User: The target is a low molecular weight phosphatase family protein from Pumilibacter.

Target sequence: MAKKRVESKPKKKIVFVCTGNTCRSPMAEFLFRYILSKKRKLSLYDVSSAGLSADEGSPITENAALALKKLGVSVRKKHFSKQLTEKAAQEADLIVCMTAAHASALRQFGAKVKSVGELTGGPDVPDPYGGDLNVYIKTAEYLMYACEDVFAAAQALSDCE

Starting binder: QEERRRRAAALLRRFLEFLERVNMSPEERREFRAFAERILRRGGEFEPRDFVRMIFFFSEFRELRELRREFGEIFFQ

Expert: Every structure and outcome here is a prediction, and none comes from measurement.

User: The first mutant combines R49E and F51K in the binder's third helix. R49 only grazes the target's K69 to G72, while F51 rests against target E141 and Y145. What happens?

Expert: Predicted affinity is about the same, so the starting design stays. E49 forms a salt bridge with target K70, and K51 forms one with target E141. However, position 51 loses target Y145 and binder P48 loses target L71, which may offset the new charge pairs.

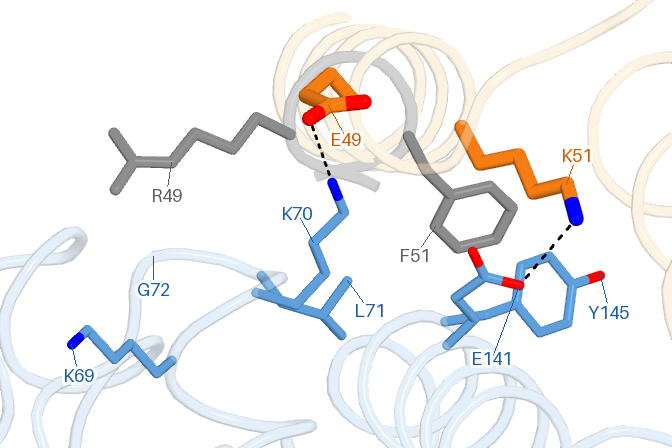
R49E and F51K near target K70, E141 and Y145, with old side chains gray, new ones orange and target residues blue. Only one of the repeated predictions is pictured each time, with dashes for its possible hydrogen bonds; the description keeps to bonds found in a majority of the models.

User: What about F51H with G72M? Binder G72, in helix 4, just brushes target Y145, which F51 also touches.

Expert: This mutant is far inferior by the score. It has no reliable placement on the target, so contacts cannot show which mutation is responsible.

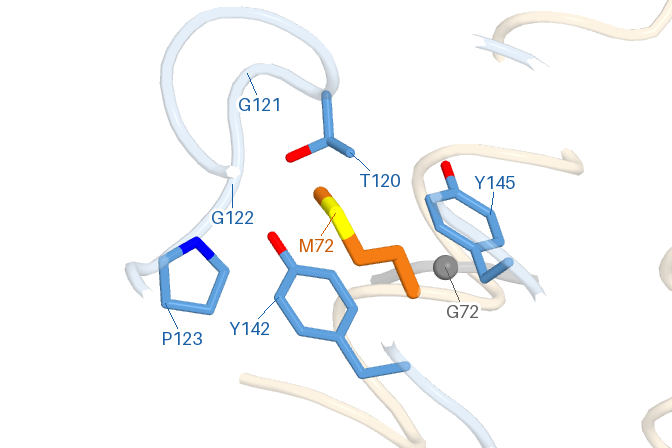
G72M with target P123, Y142 and Y145.

User: And P48K with F76L? P48, in helix 3, sits against target K70, L71 and I137. F76, in the binder's tail, lies on target E141, Y142 and Y145.

Expert: The pair is predicted to diminish binding greatly, and the binding arrangement becomes uncertain. Both mutations remove rings that cover target side chains, so either could plausibly do the damage.

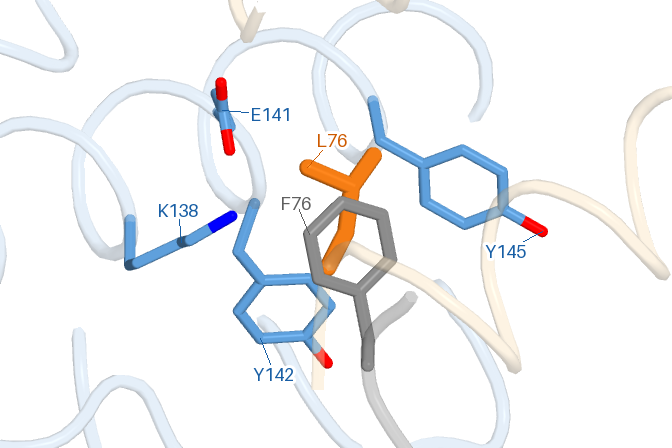
F76L, overlaid on the earlier design's pose, with target E141, Y142 and Y145.

User: How do F56L and S59A fare in helix 3? F56 contacts target Y34, I35 and K38, and S59 hydrogen bonds to target E148.

Expert: Predicted affinity is much higher, making this the best design so far. L56 keeps only target K38, and A59 lightly touches target K39 and E148. Contacts don't explain the gain. Leucine and alanine both favor helices and may help this one settle, but their contributions cannot be separated.

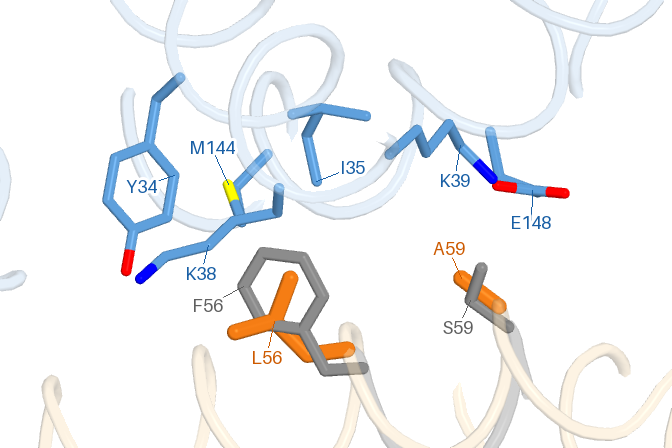
F56L and S59A with target Y34, I35, K38, K39 and E148.

User: Suppose that design takes F58M and R68L. F58, in helix 3, has no lasting target contact. R68, in helix 4, lies against target Y145 and E148, hydrogen bonds with Y145 through backbone atoms, and forms a salt bridge with target D149.

Expert: By the score, the mutant is far inferior. L68 retains only packing against target Y145, and M58 stays off the interface. Leucine cannot pair with an acidic side chain, a likely cost, although M58 could also disturb the binder's fold.

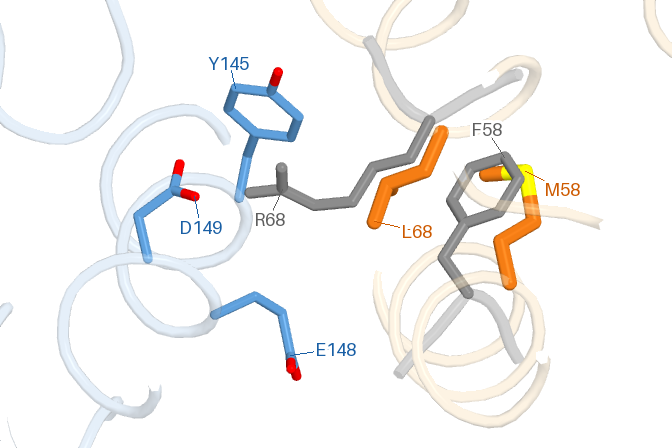
R68L and F58M with target Y145, E148 and D149.

User: What if R68, with those same contacts, becomes histidine, as R68H alongside F51P? F51 now touches only target E141.

Expert: Predicted affinity is much lower, with no dependable model of the complex. Proline at 51 could distort helix 3, while histidine is shorter than arginine and mostly uncharged, making it a poor partner for target D149.

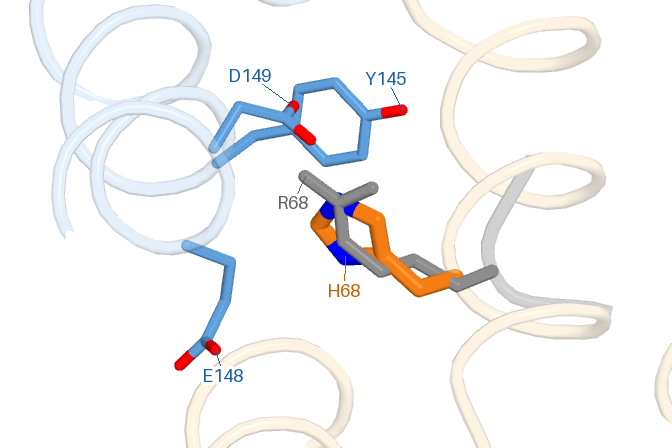
R68H with target Y145, E148 and D149.

User: What do R49Y and A59H do? R49 currently leans on target L71, and A59 skims target K39 and E148.

Expert: They are predicted to diminish binding sharply. H59 reaches target I35, K39, C147 and E148, hydrogen bonding with K39 and E148, but Y49 only grazes target K70, and both it and binder P48 lose target L71. The bulkier histidine may shift the helix, or tyrosine may fit poorly. Added contacts alone do not ensure a better design.

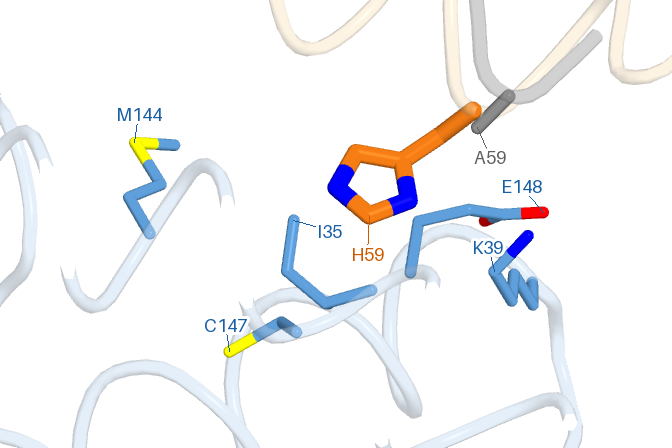
A59H with target I35, K39, C147 and E148.

User: Does F75L alone matter? F75 sits in helix 4 with no persistent target contact.

Expert: The mutant is far inferior by the score. L75 also stays clear of the target, but binder R68 loses a backbone hydrogen bond with target Y145, while binder F51 gains target M144. The phenylalanine may support the binder's own packing and thereby position helix 4.

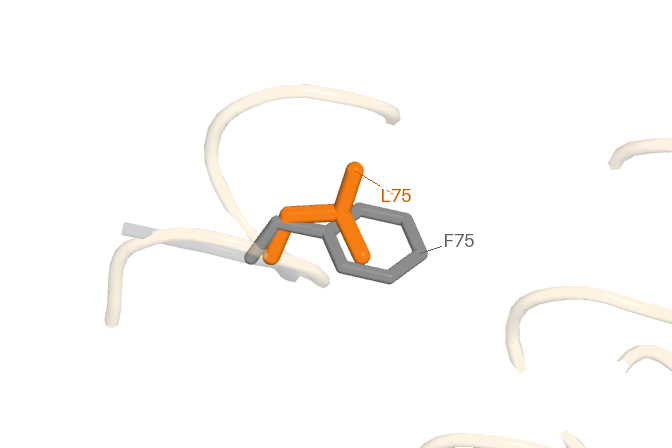
F75L, with no target residue near enough to be drawn.

User: Consider F51Y with F76R. F51 touches target E141, and F76 covers target E141, Y142 and Y145.

Expert: Predicted affinity is far lower, and the binder finds no convincing position. Arginine may be a poor substitute for a nonpolar ring against the target's tyrosines, though F51Y could contribute too.

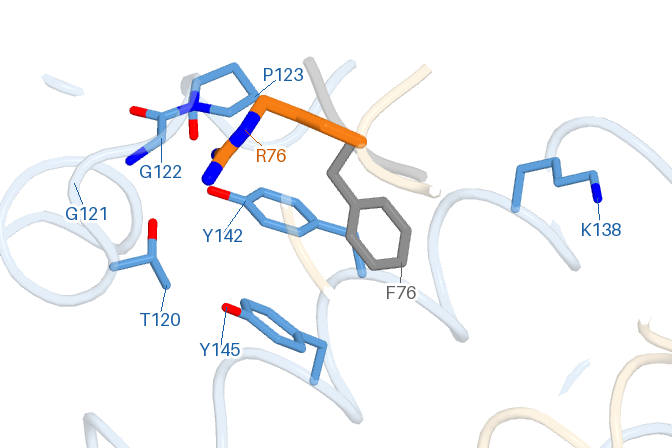
F76R, overlaid on the earlier design's pose, with target P123, Y142 and Y145.

User: How about R68L with G72K? R68 engages target Y145, E148 and D149, while binder G72 scarcely reaches Y145.

Expert: This combination is predicted to diminish binding severely. K72 lies against target Y145, but L68 has no stable target contact, and binder L56 loses target K38. A positive charge about one helical turn away apparently does not replace the arginine.

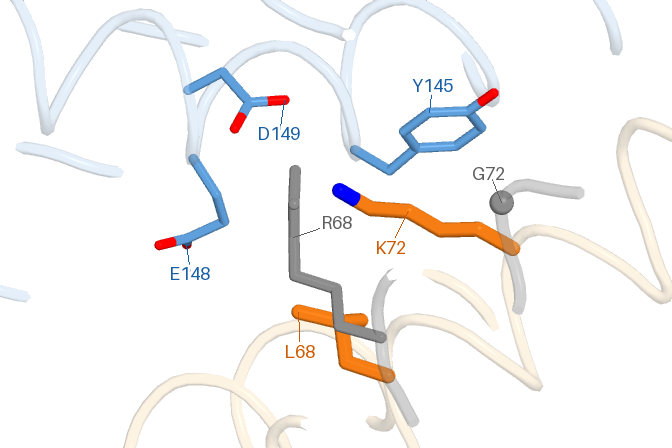
R68L and G72K with target Y145, E148 and D149.

User: And F51K by itself, where the phenylalanine rests on target E141?

Expert: It is superior by the score and becomes the best design so far. K51 still lies along target E141 and adds a salt bridge, so charge pairing probably helps. Binder R49 also gains a hydrogen bond to the backbone of target K70, although binder P48 and L56 lose target L71 and K38, respectively. The earlier neutral result included R49E and lacked L56 and A59, so either difference could have hidden the benefit.

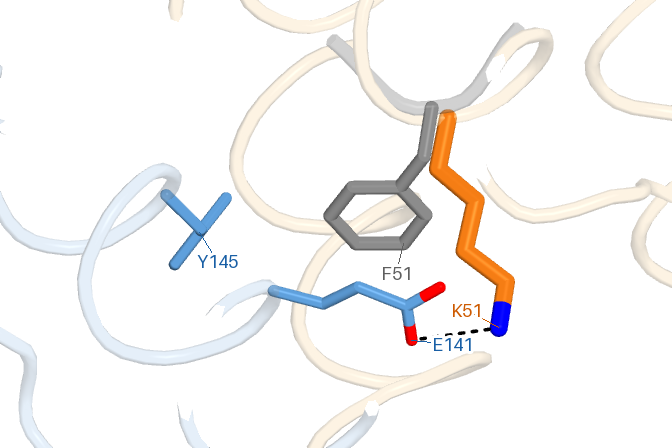
F51K with target E141 and Y145.

User: With K51 in place, what about L19V and R68L? L19, in helix 1, makes no regular target contact, and R68 still holds target Y145, E148 and D149.

Expert: Predicted affinity is lower. V19 remains off the interface, and L68 keeps only packing on target Y145. Binder F71 loses that tyrosine and binder R49 loses its hydrogen bond, while binder L56 and A59 gain target M144 and E148, respectively. R68 is never changed alone in these mutants, but the repeated losses suggest its polar contacts matter.

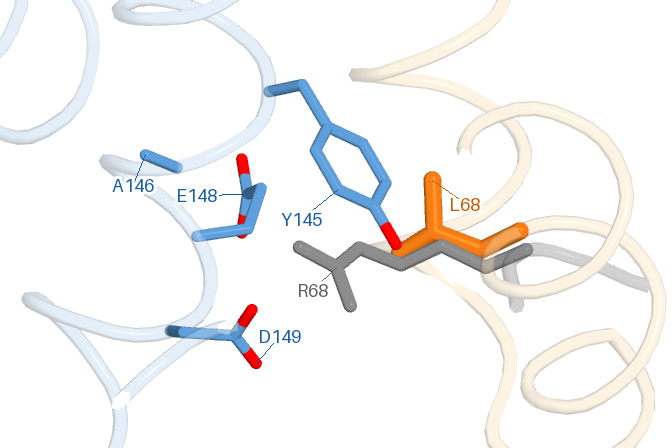
R68L with target Y145, E148 and D149.

User: What follows from Q1G at the binder's start and F61N in the loop after helix 3? Neither original residue consistently touches the target.

Expert: The pair is predicted to boost binding and is carried forward as the best design so far. Neither new residue contacts the target, but binder R62 now settles against target E148 and F151. Asparagine suits turns and might help position its neighbor, though a role for Q1G cannot be excluded.

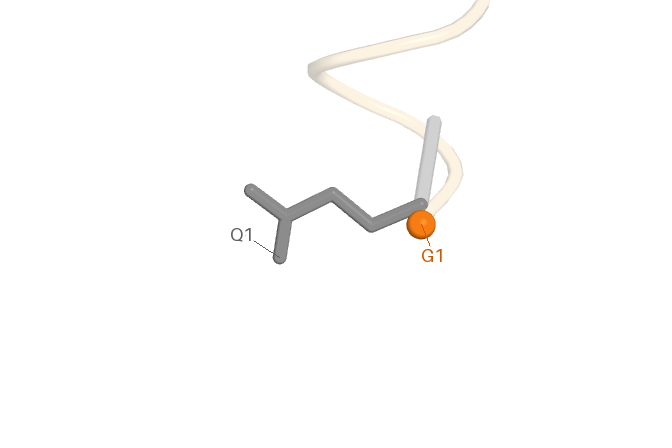
Q1G, with no target residue near enough to be drawn.

User: How do R49K and I55V compare? R49 bonds to the backbone of target K70 and touches target L71. I55, in helix 3, sits on target M144 and Y145.

Expert: The mutant is far inferior by the score. K49 merely brushes target K70 to G72, V55 keeps both partners, and binder R62 loses target F151. Lysine may lack the reach and hydrogen bonding geometry of arginine, or the smaller valine may fill its space less well.

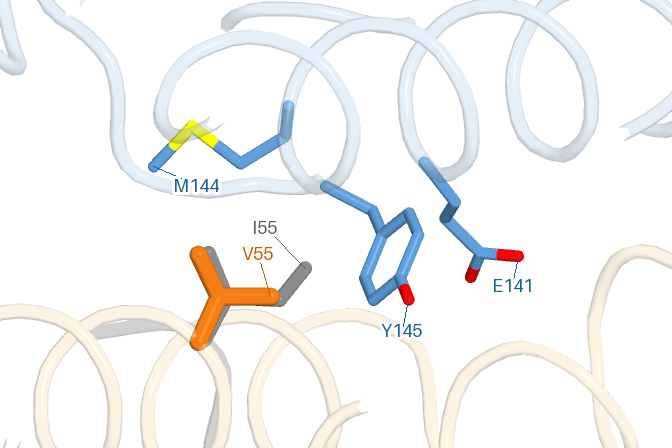
I55V with target E141, M144 and Y145.

User: What about V52F? This helix 3 valine nestles against target L71 and M144.

Expert: Predicted affinity is much lower. F52 keeps target M144 but trades L71 for Y34. Binder P48 and R49 lose packing on target K70 and L71, respectively, and binder A59 loses a backbone hydrogen bond with target K39. The ring is probably too large and displaces the helix.

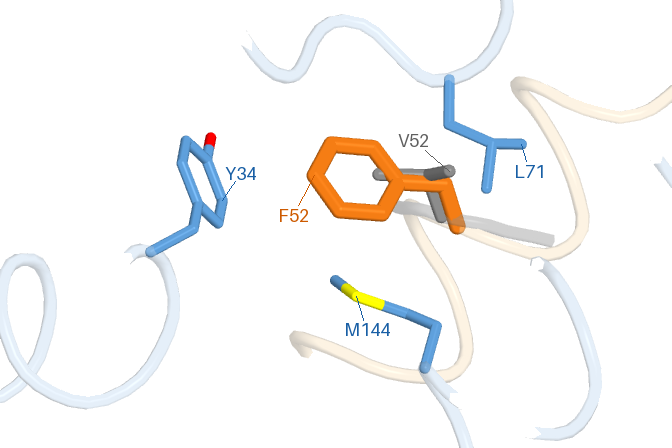
V52F with target Y34, L71 and M144.

User: And R49Y with F76M? R49 holds target K70 and L71, while F76 spans target E141, Y142 and Y145.

Expert: Together they are predicted to diminish binding markedly. M76 preserves all those neighbors, whereas Y49 loses hold of the target. That points toward position 49, although methionine may also match the target's tyrosines less well than an aromatic ring does.

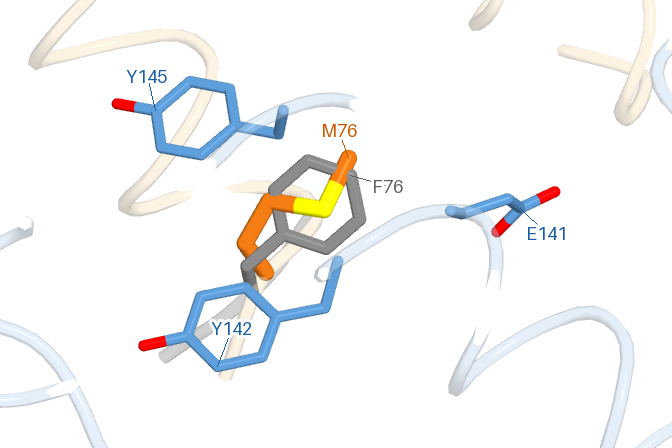
F76M with target E141, Y142 and Y145.

User: What does R62N do? This loop arginine lies against target E148 and F151, forms a salt bridge with E148 and hydrogen bonds to target Q155, but sits near the like charge of target K39.

Expert: It is inferior by the score. The short, neutral N62 makes no lasting target contact. Losing the arginine's interactions seems to outweigh any relief from repulsion.

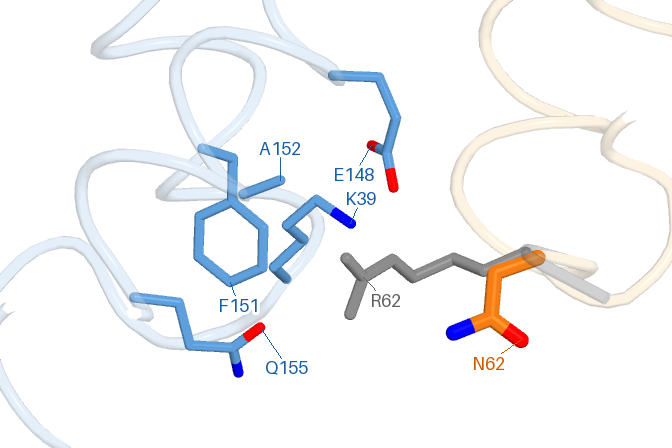
R62N with target K39, E148, F151 and Q155.

User: Which design is best overall, and what does this target want?

Expert: The best carries Q1G, F51K, F56L, S59A and F61N. It is far superior to the start by the score, with a confidently predicted interface.

Final binder: GEERRRRAAALLRRFLEFLERVNMSPEERREFRAFAERILRRGGEFEPRDKVRMILFFAENRELRELRREFGEIFFQ

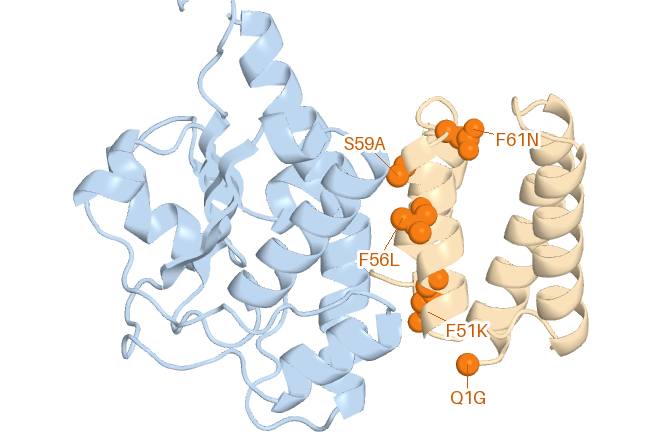
The final complex, with the target pale blue, the binder pale orange and the side chains that differ from the start as orange spheres.

The predictions favor a nonpolar center bordered by positive side chains. Binder V52 and I55 cover target L71, M144 and Y145, with P48 beside them on target K70 and I137. Binder F71 and F76 add aromatic packing on target Y145, and F76 also reaches Y142.

Around that center, binder K51, R62 and R68 pair with target E141, E148 and D149, respectively, while binder R49 bonds to the backbone of target K70. Single mutations support lysine at 51 and arginine at 62. The case for R49, R68 and F76 rests on paired mutations, as does the preference for leucine at 56 with alanine at 59, and for glycine at 1 with asparagine at 61.

The predictions argue against a bulky ring at binder position 52, shorter neutral replacements for R62 or R68, and shrinking F75, which appears to support the interface without touching the target.